The target was a CoA-binding domain-containing protein from Pseudonocardiaceae, and the sequence used may represent just one domain of it. Its site combined a largely nonpolar helical surface with neighbouring loops that offered backbone groups and polar side chains.

Target sequence: MSDTATAERVLSEASTIAVVGLSRDPAKSAHSVPAAMQSAGFRVIPVHPSADVLLGERVYRSLADIPEHVDIVDVFRPSGEAAAVARDAAAIGATALWLQQGIISEEARTIAAEAGMDYVEDQCIAVVRALAGITR

Starting minibinder, 70 residues: SREERREHLPEMLEQRVENAERFLERHGTSPEALADLVDMLALQIQIFLEFYRAYARGEDYNPTDSSDDQ

Predicted structure:
């Protein structure tokens, strides 16, 4: 199955997205991309080490603190940190792990496969949404 | 790596053009579709500039600040 088809399927099945590394800075894609997903109707749950509110949503310190099921863990952290996020996503039973464009990790891919998570890397979730015409 | 990032930049631009063509073929040109297209293109430009700035500085791409509160 092509990477494009996998990404579209994963997103078409999801409603709730936990965003690890959501930026406070509206000039950054790590802010603008989650904002676009929220505008399209997805439930965006920010994960950030110190912010209290992002995009009008309560911010959690870690994935483990999120009190509801997460469909996609969307990662805006450097490639070298992706494996740690993958372990946290697996531990909470997330359905899919999504590494944003520019973020690639063979270790994260392996962790996702072993945990039975769908895996997307090096793709922008907001671009996939727009191309597929998916709204919530 | 920096060399991998440099080799990827032309492909990123070509992909943006292809994405716009694919969008128009699939969704047409209603006002709602065009607004979504413009938003998608703006995001793609923002992302490209982030890669280009990292490349110009000789740095690995970092999608967010390395400091949590900066």
């Amino acid at each position: 199955m092509s990477d494009t088809a996998t990404a579209e399927r994963v997103l078409s099945e999801a409603s709730t997205i936990a965003v690890v590394g959501l930026s406070r800075d509206p000039a950054k894609s790590a802010h603008s991309v989650p904002a676009a997903m929220q505008s399209a109707g997805f439930r965006v749950i920010p994960v950030h080490p110190s912010a209290d509110v992002l995009l009008g949503e309560r911010v959690y310190r870690s994935l483990a603190d999120i009190p509801e099921h997460v469909d996609i863990v969307d990662v805006f952290r450097p490639s070298g940190e992706a494996a740690a996020v993958a372990r946290d996503a697996a531990a909470i039973g997330a359905t899919a792990l999504w590494l944003q464009q520019g973020i690639i990790s063979e270790e994260a891919r392996t962790i996702a496969a072993e945990a039975g998570m769908d895996y997307v890397e090096d793709q922008c979730i907001a671009v996939v949404r727009a191309l597929a015409g998916i709204t919530r | 790596s920096r060399e991998e990032r440099r080799e990827h930049l032309p492909e990123m631009l070509e992909q943006r053009v292809e994405n716009a063509e694919r969008f128009l073929e699939r969704h047409g040109t209603s006002p709602e579709a065009l607004a979504d297209l413009v938003d998608m293109l703006a995001l793609q430009i923002q992302i490209f500039l982030e890669f280009y700035r990292a490349y110009a500085r000789g740095e690995d791409y970092n999608p967010t600040d390395s400091s949590d509160d900066q």

The binder met the site with two helices and a trailing loop. Helix 1 lay against target A130 and L131, helix 2 ran from target R129 past V127 to S29, and the loop reached target F76 and R77. All structures and outcomes below came from computational prediction, not laboratory measurement. Each design was made from, and compared with, the current lead, meaning the best design up to that point.

## Design 1: F23→W, D36→Y

With F23→W and D36→Y, predicted affinity fell sharply. In helix 1, phenylalanine had rested on target A130, and tryptophan also reached L131, but binder H27 lost its hydrogen bonds to the backbone of both. In helix 2, tyrosine gave up aspartate's salt bridge to target R129. Either replacement could have been responsible.

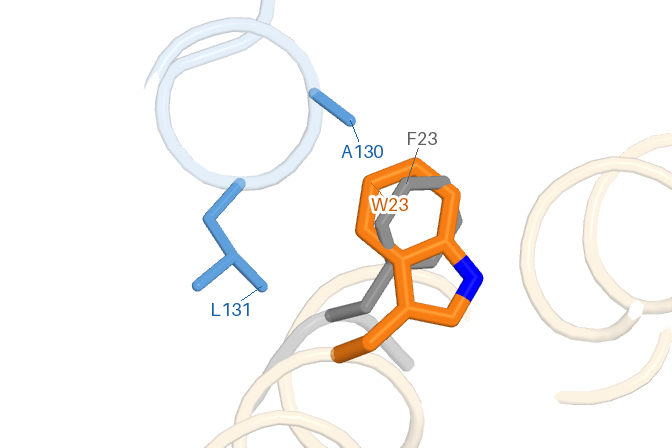
F23→W beside target A130 and L131, with the old side chain gray, the new one orange and target residues blue. Dashes in these pictures mark polar contacts in a single prediction; a bond that most other predictions lack is treated as absent in the text.

## Design 2: Q44→E

When Q44→E was introduced, the computed verdict was improved binding, and this design became the current lead. Both side chains lay against target V127 from the middle of helix 2. The added negative charge may have helped, but the contacts did not explain the gain.

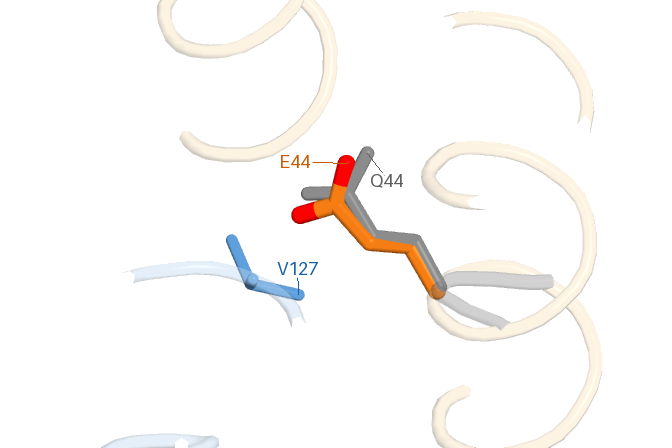
Q44→E beside target V127.

## Design 3: F23→W

Relative to the current lead, F23→W alone made a far poorer predicted binder. Both rings touched target A130 and L131, but binder H27 lost its packing against L131. The larger indole probably fitted badly here and disturbed its neighbour.

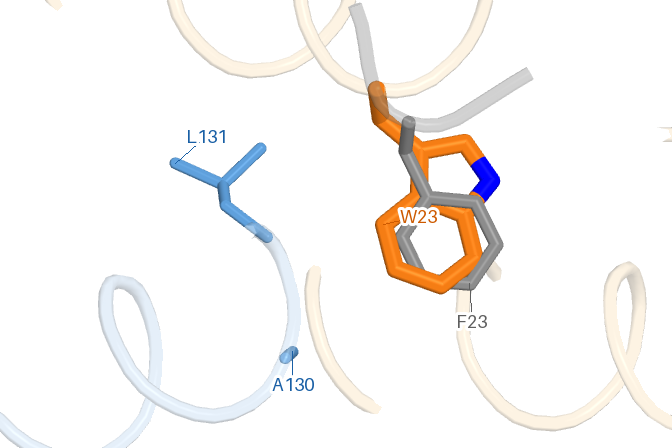
F23→W with target A130 and L131.

## Design 4: L43→F

As modelled, L43→F was a loss for binding. Leucine in helix 2 sat against target S32 and V33, and phenylalanine extended to A36 and A126 as well. However, binder P63 lost a backbone hydrogen bond to target A30, suggesting that the ring's bulk shifted the fit elsewhere.

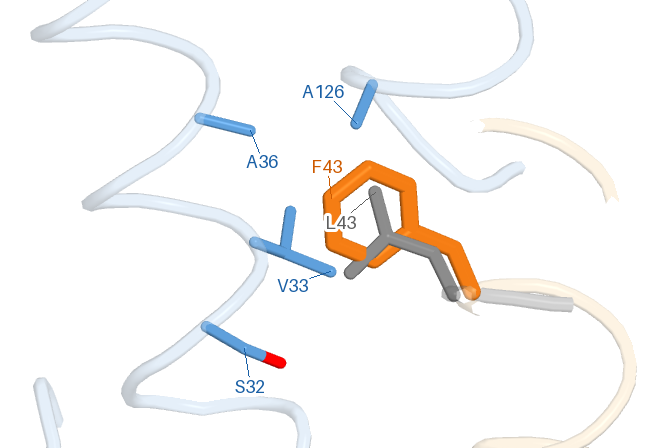
L43→F among target S32, V33, A36 and A126.

## Design 5: D69→N

The D69→N variant gave about the same predicted affinity and was not kept. Near the loop's end, aspartate had only grazed target R24, and asparagine found no lasting partner. Other loop contacts came and went, as might be expected of a flexible tail.

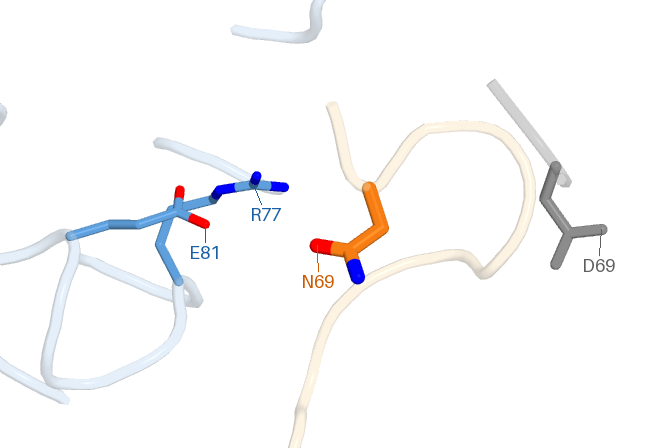
D69→N near target R77 and E81, with the old binder overlaid on the new pose.

## Design 6: D36→E

With D36→E, expected affinity stayed put, as did the current lead. Glutamate preserved the salt bridge to target R129, whose long side chain could presumably accommodate either acid.

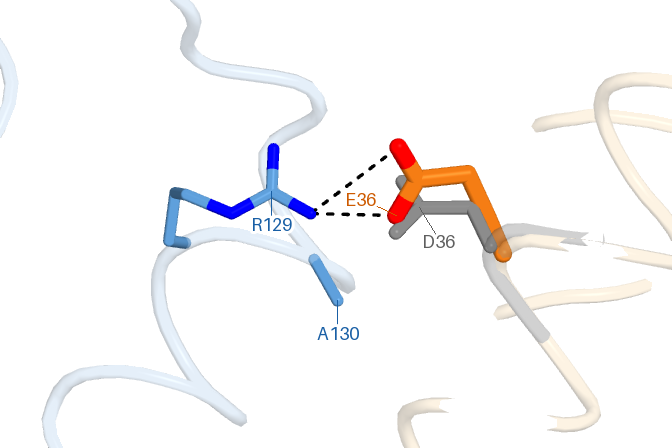
D36→E beside target R129 and A130.

## Design 7: H8→Y, D36→E, F51→I, D69→R

When H8→Y, D36→E, F51→I and D69→R were introduced together, the prediction was improved binding, and all four were carried forward. Histidine in helix 1 had lacked a stable partner. Tyrosine hydrogen-bonded to target Q101, D122 and the G102 backbone, while binder M12 and R16 also gained contact with Q101.

Binder E36 kept the salt bridge, I51 largely gave up phenylalanine's packing on target Q101 and G102, and R69 lost a marginal contact with target R24. Tyrosine's reach and hydroxyl offered a plausible explanation, although H8→Y was never tested alone.

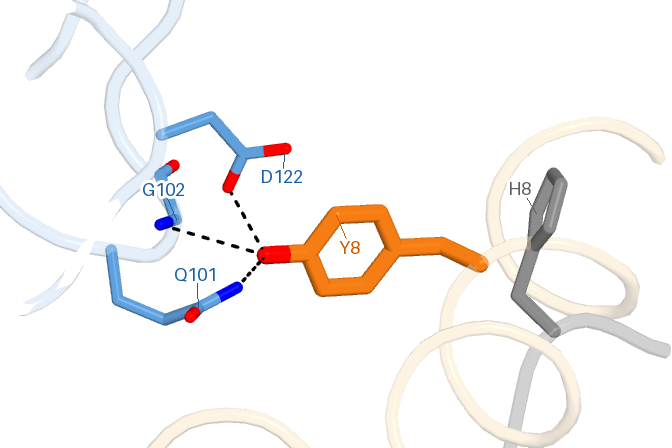
H8→Y with target Q101, G102 and D122.

## Design 8: T64→F

In the prediction, T64→F hardly mattered for binding, and it was dropped. Threonine in the loop had touched target R77 and P78 and made a backbone hydrogen bond with K28. Phenylalanine lay against target G21, H48, P49 and R77, apparently an even exchange.

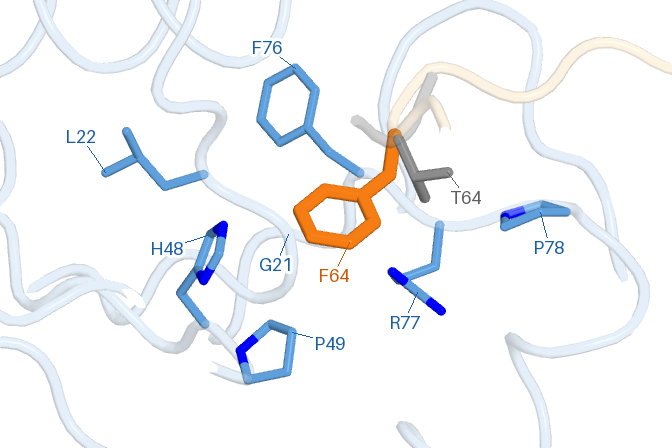
T64→F among target G21, H48, P49, R77 and P78.

## Design 9: R22→L, A56→E, N62→D, D65→G

Combining R22→L, A56→E, N62→D and D65→G left predicted affinity level, and none was retained. Binder L22 still touched target L131 but lost arginine's salt bridge to target E8, while position 56 stayed off the interface. In the loop, D62 gained a salt bridge to target R77, and G65 lost hydrogen bonds to target S23, R24 and H48. These effects may have cancelled, or each may have been small.

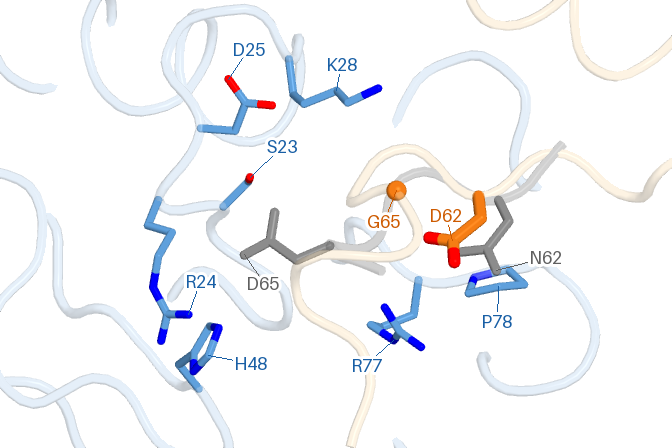
D65→G and N62→D near target S23, R24, H48, R77 and P78.

## Design 10: E50→S

With E50→S, computed affinity held steady, and the current lead stood. Glutamate in helix 2 had hydrogen-bonded to the side chain and backbone of target S29, whereas the shorter serine made no lasting contact. Such bonds may add little when they merely replace bonds to water.

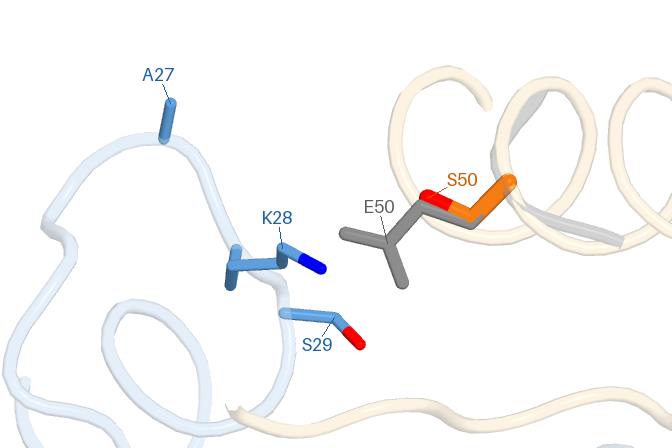
E50→S beside target A27, K28 and S29.

## Design 11: Q46→L, D65→V

For Q46→L with D65→V, the modelled verdict was essentially unchanged binding, and neither was kept. Leucine in helix 2 stayed against target S29 but lost hydrogen bonds to S32 and the A27 backbone. Valine shed aspartate's bonds to target S23, R24 and H48. New contacts, including binder I47 with target S29, may have compensated.

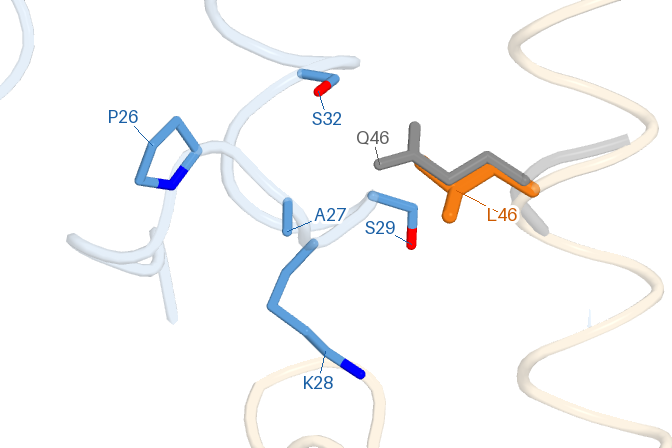
Q46→L near target A27, S29 and S32.

## Design 12: R5→Q, I47→T

Against the current lead, R5→Q with I47→T made an equivalent predicted binder, which was set aside. Position 5 had no regular partner in either form. In helix 2, threonine kept isoleucine's contact with target Q101 but not C124, so a smaller, more polar residue seemed tolerable.

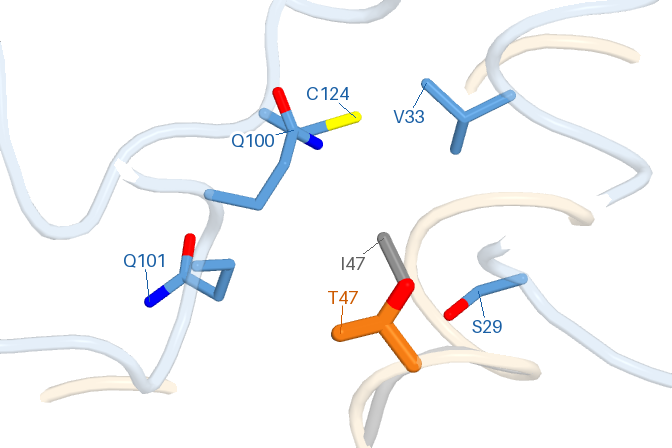
I47→T among target S29, V33, Q101 and C124.

## Design 13: R26→K

As computed, R26→K was neutral for binding, and arginine stayed. From helix 1, arginine had paired with target E8, bonded to the L131 backbone and touched A132. Lysine bonded only to the backbone of target A132, suggesting that this salt bridge was dispensable.

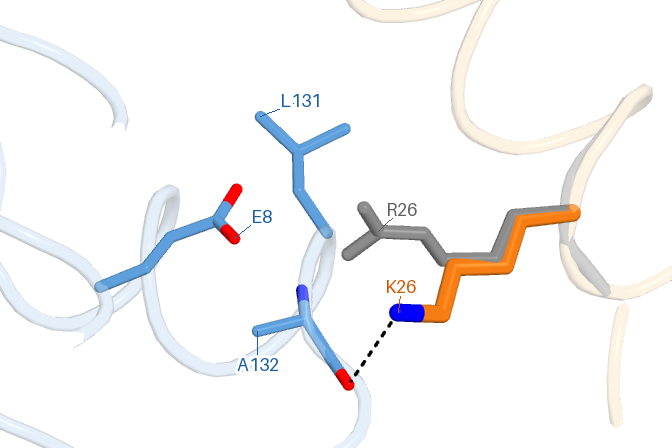
R26→K with target E8, L131 and A132.

## Design 14: R16→E, N19→Y, F23→L, E50→K

The variant carrying R16→E, N19→Y, F23→L and E50→K showed a large loss of predicted affinity. Previously, binder R16 had bonded to target Q101, binder N19 and F23 had covered target L131, and binder E50 had bonded to target S29. The new binder could not be placed reliably, so its contacts were unknown. The charge reversals, altered packing or both may have contributed.

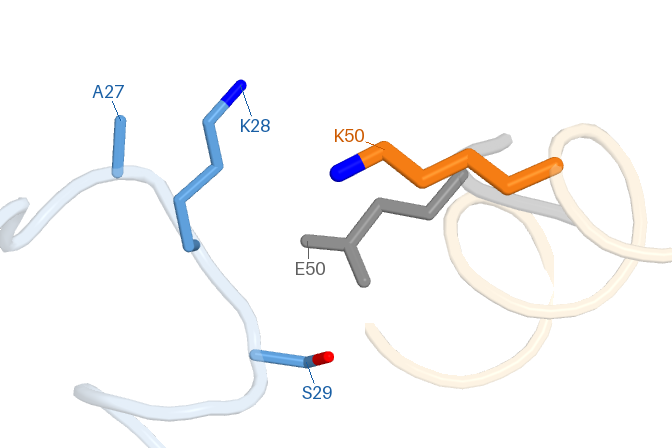
E50→K with target A27, K28 and S29.

## Design 15: F23→R, E50→Q, P63→M, S67→E

With F23→R, E50→Q, P63→M and S67→E, expected affinity dropped steeply. Arginine bonded to the backbone of target A130, while binder H27 lost its own bond there. Binder Q50 kept the bonds to target S29, and binder position 67 still only brushed target R24. Methionine retained proline's contact with target F76 but exchanged R77 and P78 for Q100, and binder R69 came close to the likewise positive target R77.

Putting a charge where phenylalanine had covered nonpolar surface was a plausible cause, but it could not be separated from the other changes.

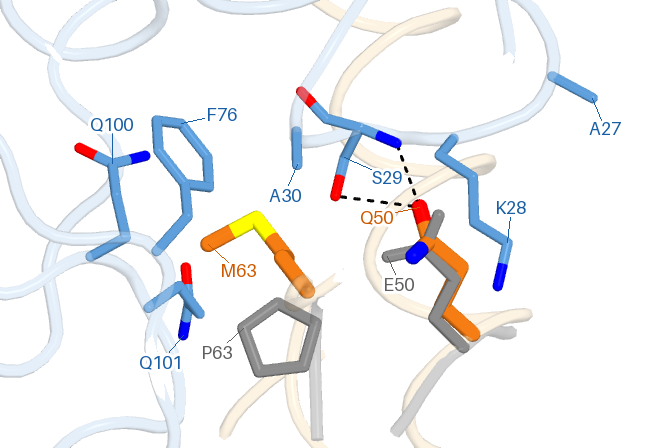
P63→M and E50→Q near target K28, S29, F76 and Q100.

## Design 16: P10→V, R16→I

When P10→V and R16→I were introduced, the predicted verdict was stronger binding, giving a new current lead. Position 10 made no steady contact before or after, and isoleucine lost arginine's hydrogen bond to target Q101, so direct contacts did not explain the gain. Removing proline may have steadied helix 1, and binder Q46 and T64 gained bonds to the target backbone at K28 and G21, respectively. Neither replacement was tested separately.

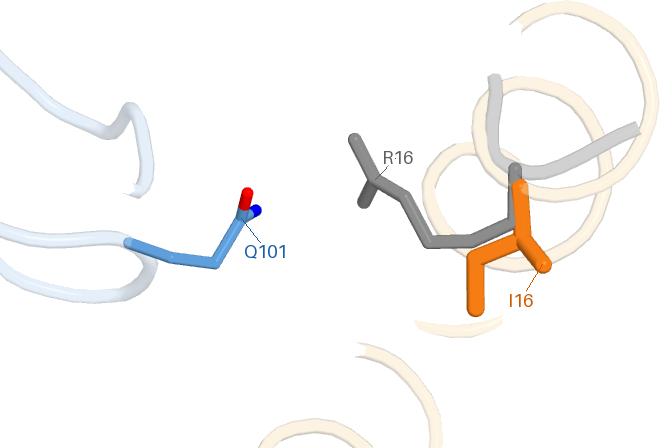
R16→I beside target Q101.

## Design 17: M12→N, T64→W

Compared with the current lead, M12→N with T64→W was predicted to bind about equally well and was not adopted. Asparagine replaced methionine's packing on target Q101 with a hydrogen bond, while binder Y8 lost its bond to that residue. Tryptophan traded threonine's bonds with target G21 and K28 for packing on H48, P49 and R77. The loop again seemed able to accommodate a ring without profiting from it.

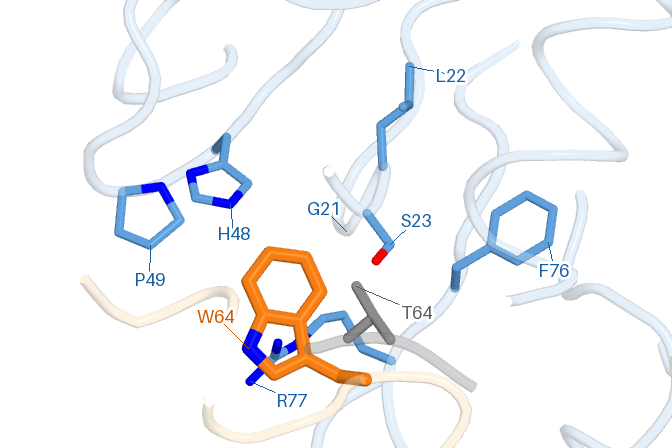
T64→W among target G21, H48, P49, F76 and R77.

## Design 18: E36→Q

As modelled, E36→Q made little difference to binding, and glutamate remained. The neutral amide lost the salt bridge to target R129 and found no other partner. That charge pair therefore appeared to contribute little.

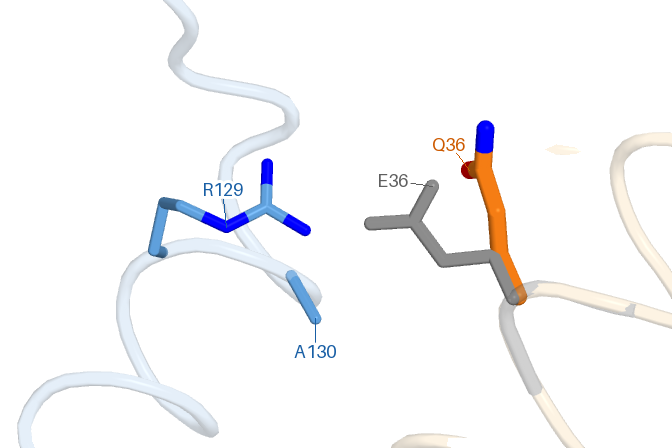
E36→Q beside target R129 and A130.

## Design 19: R22→Q

The R22→Q variant roughly matched the current lead in predicted affinity and did not replace it. Glutamine lost the salt bridge to target E8 but stayed against L131. As with leucine earlier, the charge at this helix 1 position seemed optional.

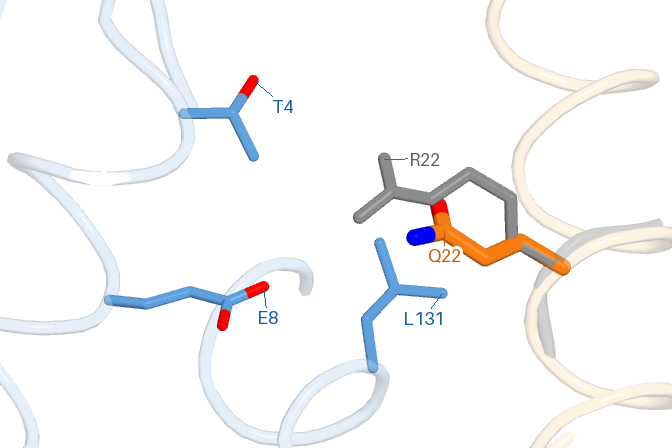
R22→Q near target T4, E8 and L131.

## What the predictions favored

Design 16 was the best overall and was predicted to bind far better than the start, with a confidently modelled interface. It carried H8→Y, P10→V, R16→I, D36→E, Q44→E, F51→I and D69→R.

Final sequence: SREERREYLVEMLEQIVENAERFLERHGTSPEALAELVDMLALEIQIFLEIYRAYARGEDYNPTDSSDRQ

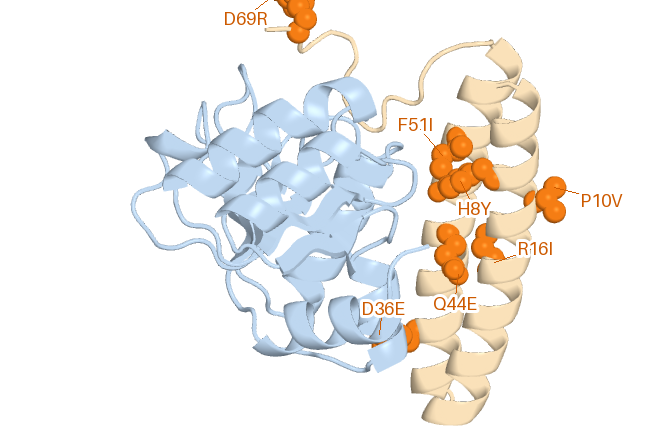
The final complex, with the target pale blue, the binder pale orange and side chains that differ from the start shown as orange spheres.

The predictions favored closely fitted nonpolar side chains on the target's helical surface. Binder F23 and M40 covered target A130 and L131, and binder L43 met target S32 and V33. Extra bulk was penalized at positions 23 and 43, and every design that replaced F23 fared far worse, although only tryptophan was tested alone. Binder M40 and H27, which bonded to the adjacent target backbone, were never varied.

Glutamate was preferred to glutamine at binder position 44, the only gain traced to a single replacement. Tyrosine at 8, reaching target Q101, G102 and D122, was favored as part of a group, as were valine at 10 and isoleucine at 16.

The salt bridges from binder positions 22, 26 and 36 and the hydrogen bonds from 46, 50 and 65 appeared individually expendable, and larger rings at 64 brought no evident benefit. Overall, the predictions favored keeping binder F23, L43, E44 and probably Y8, and avoiding added bulk, and perhaps charge, against target A130 and L131.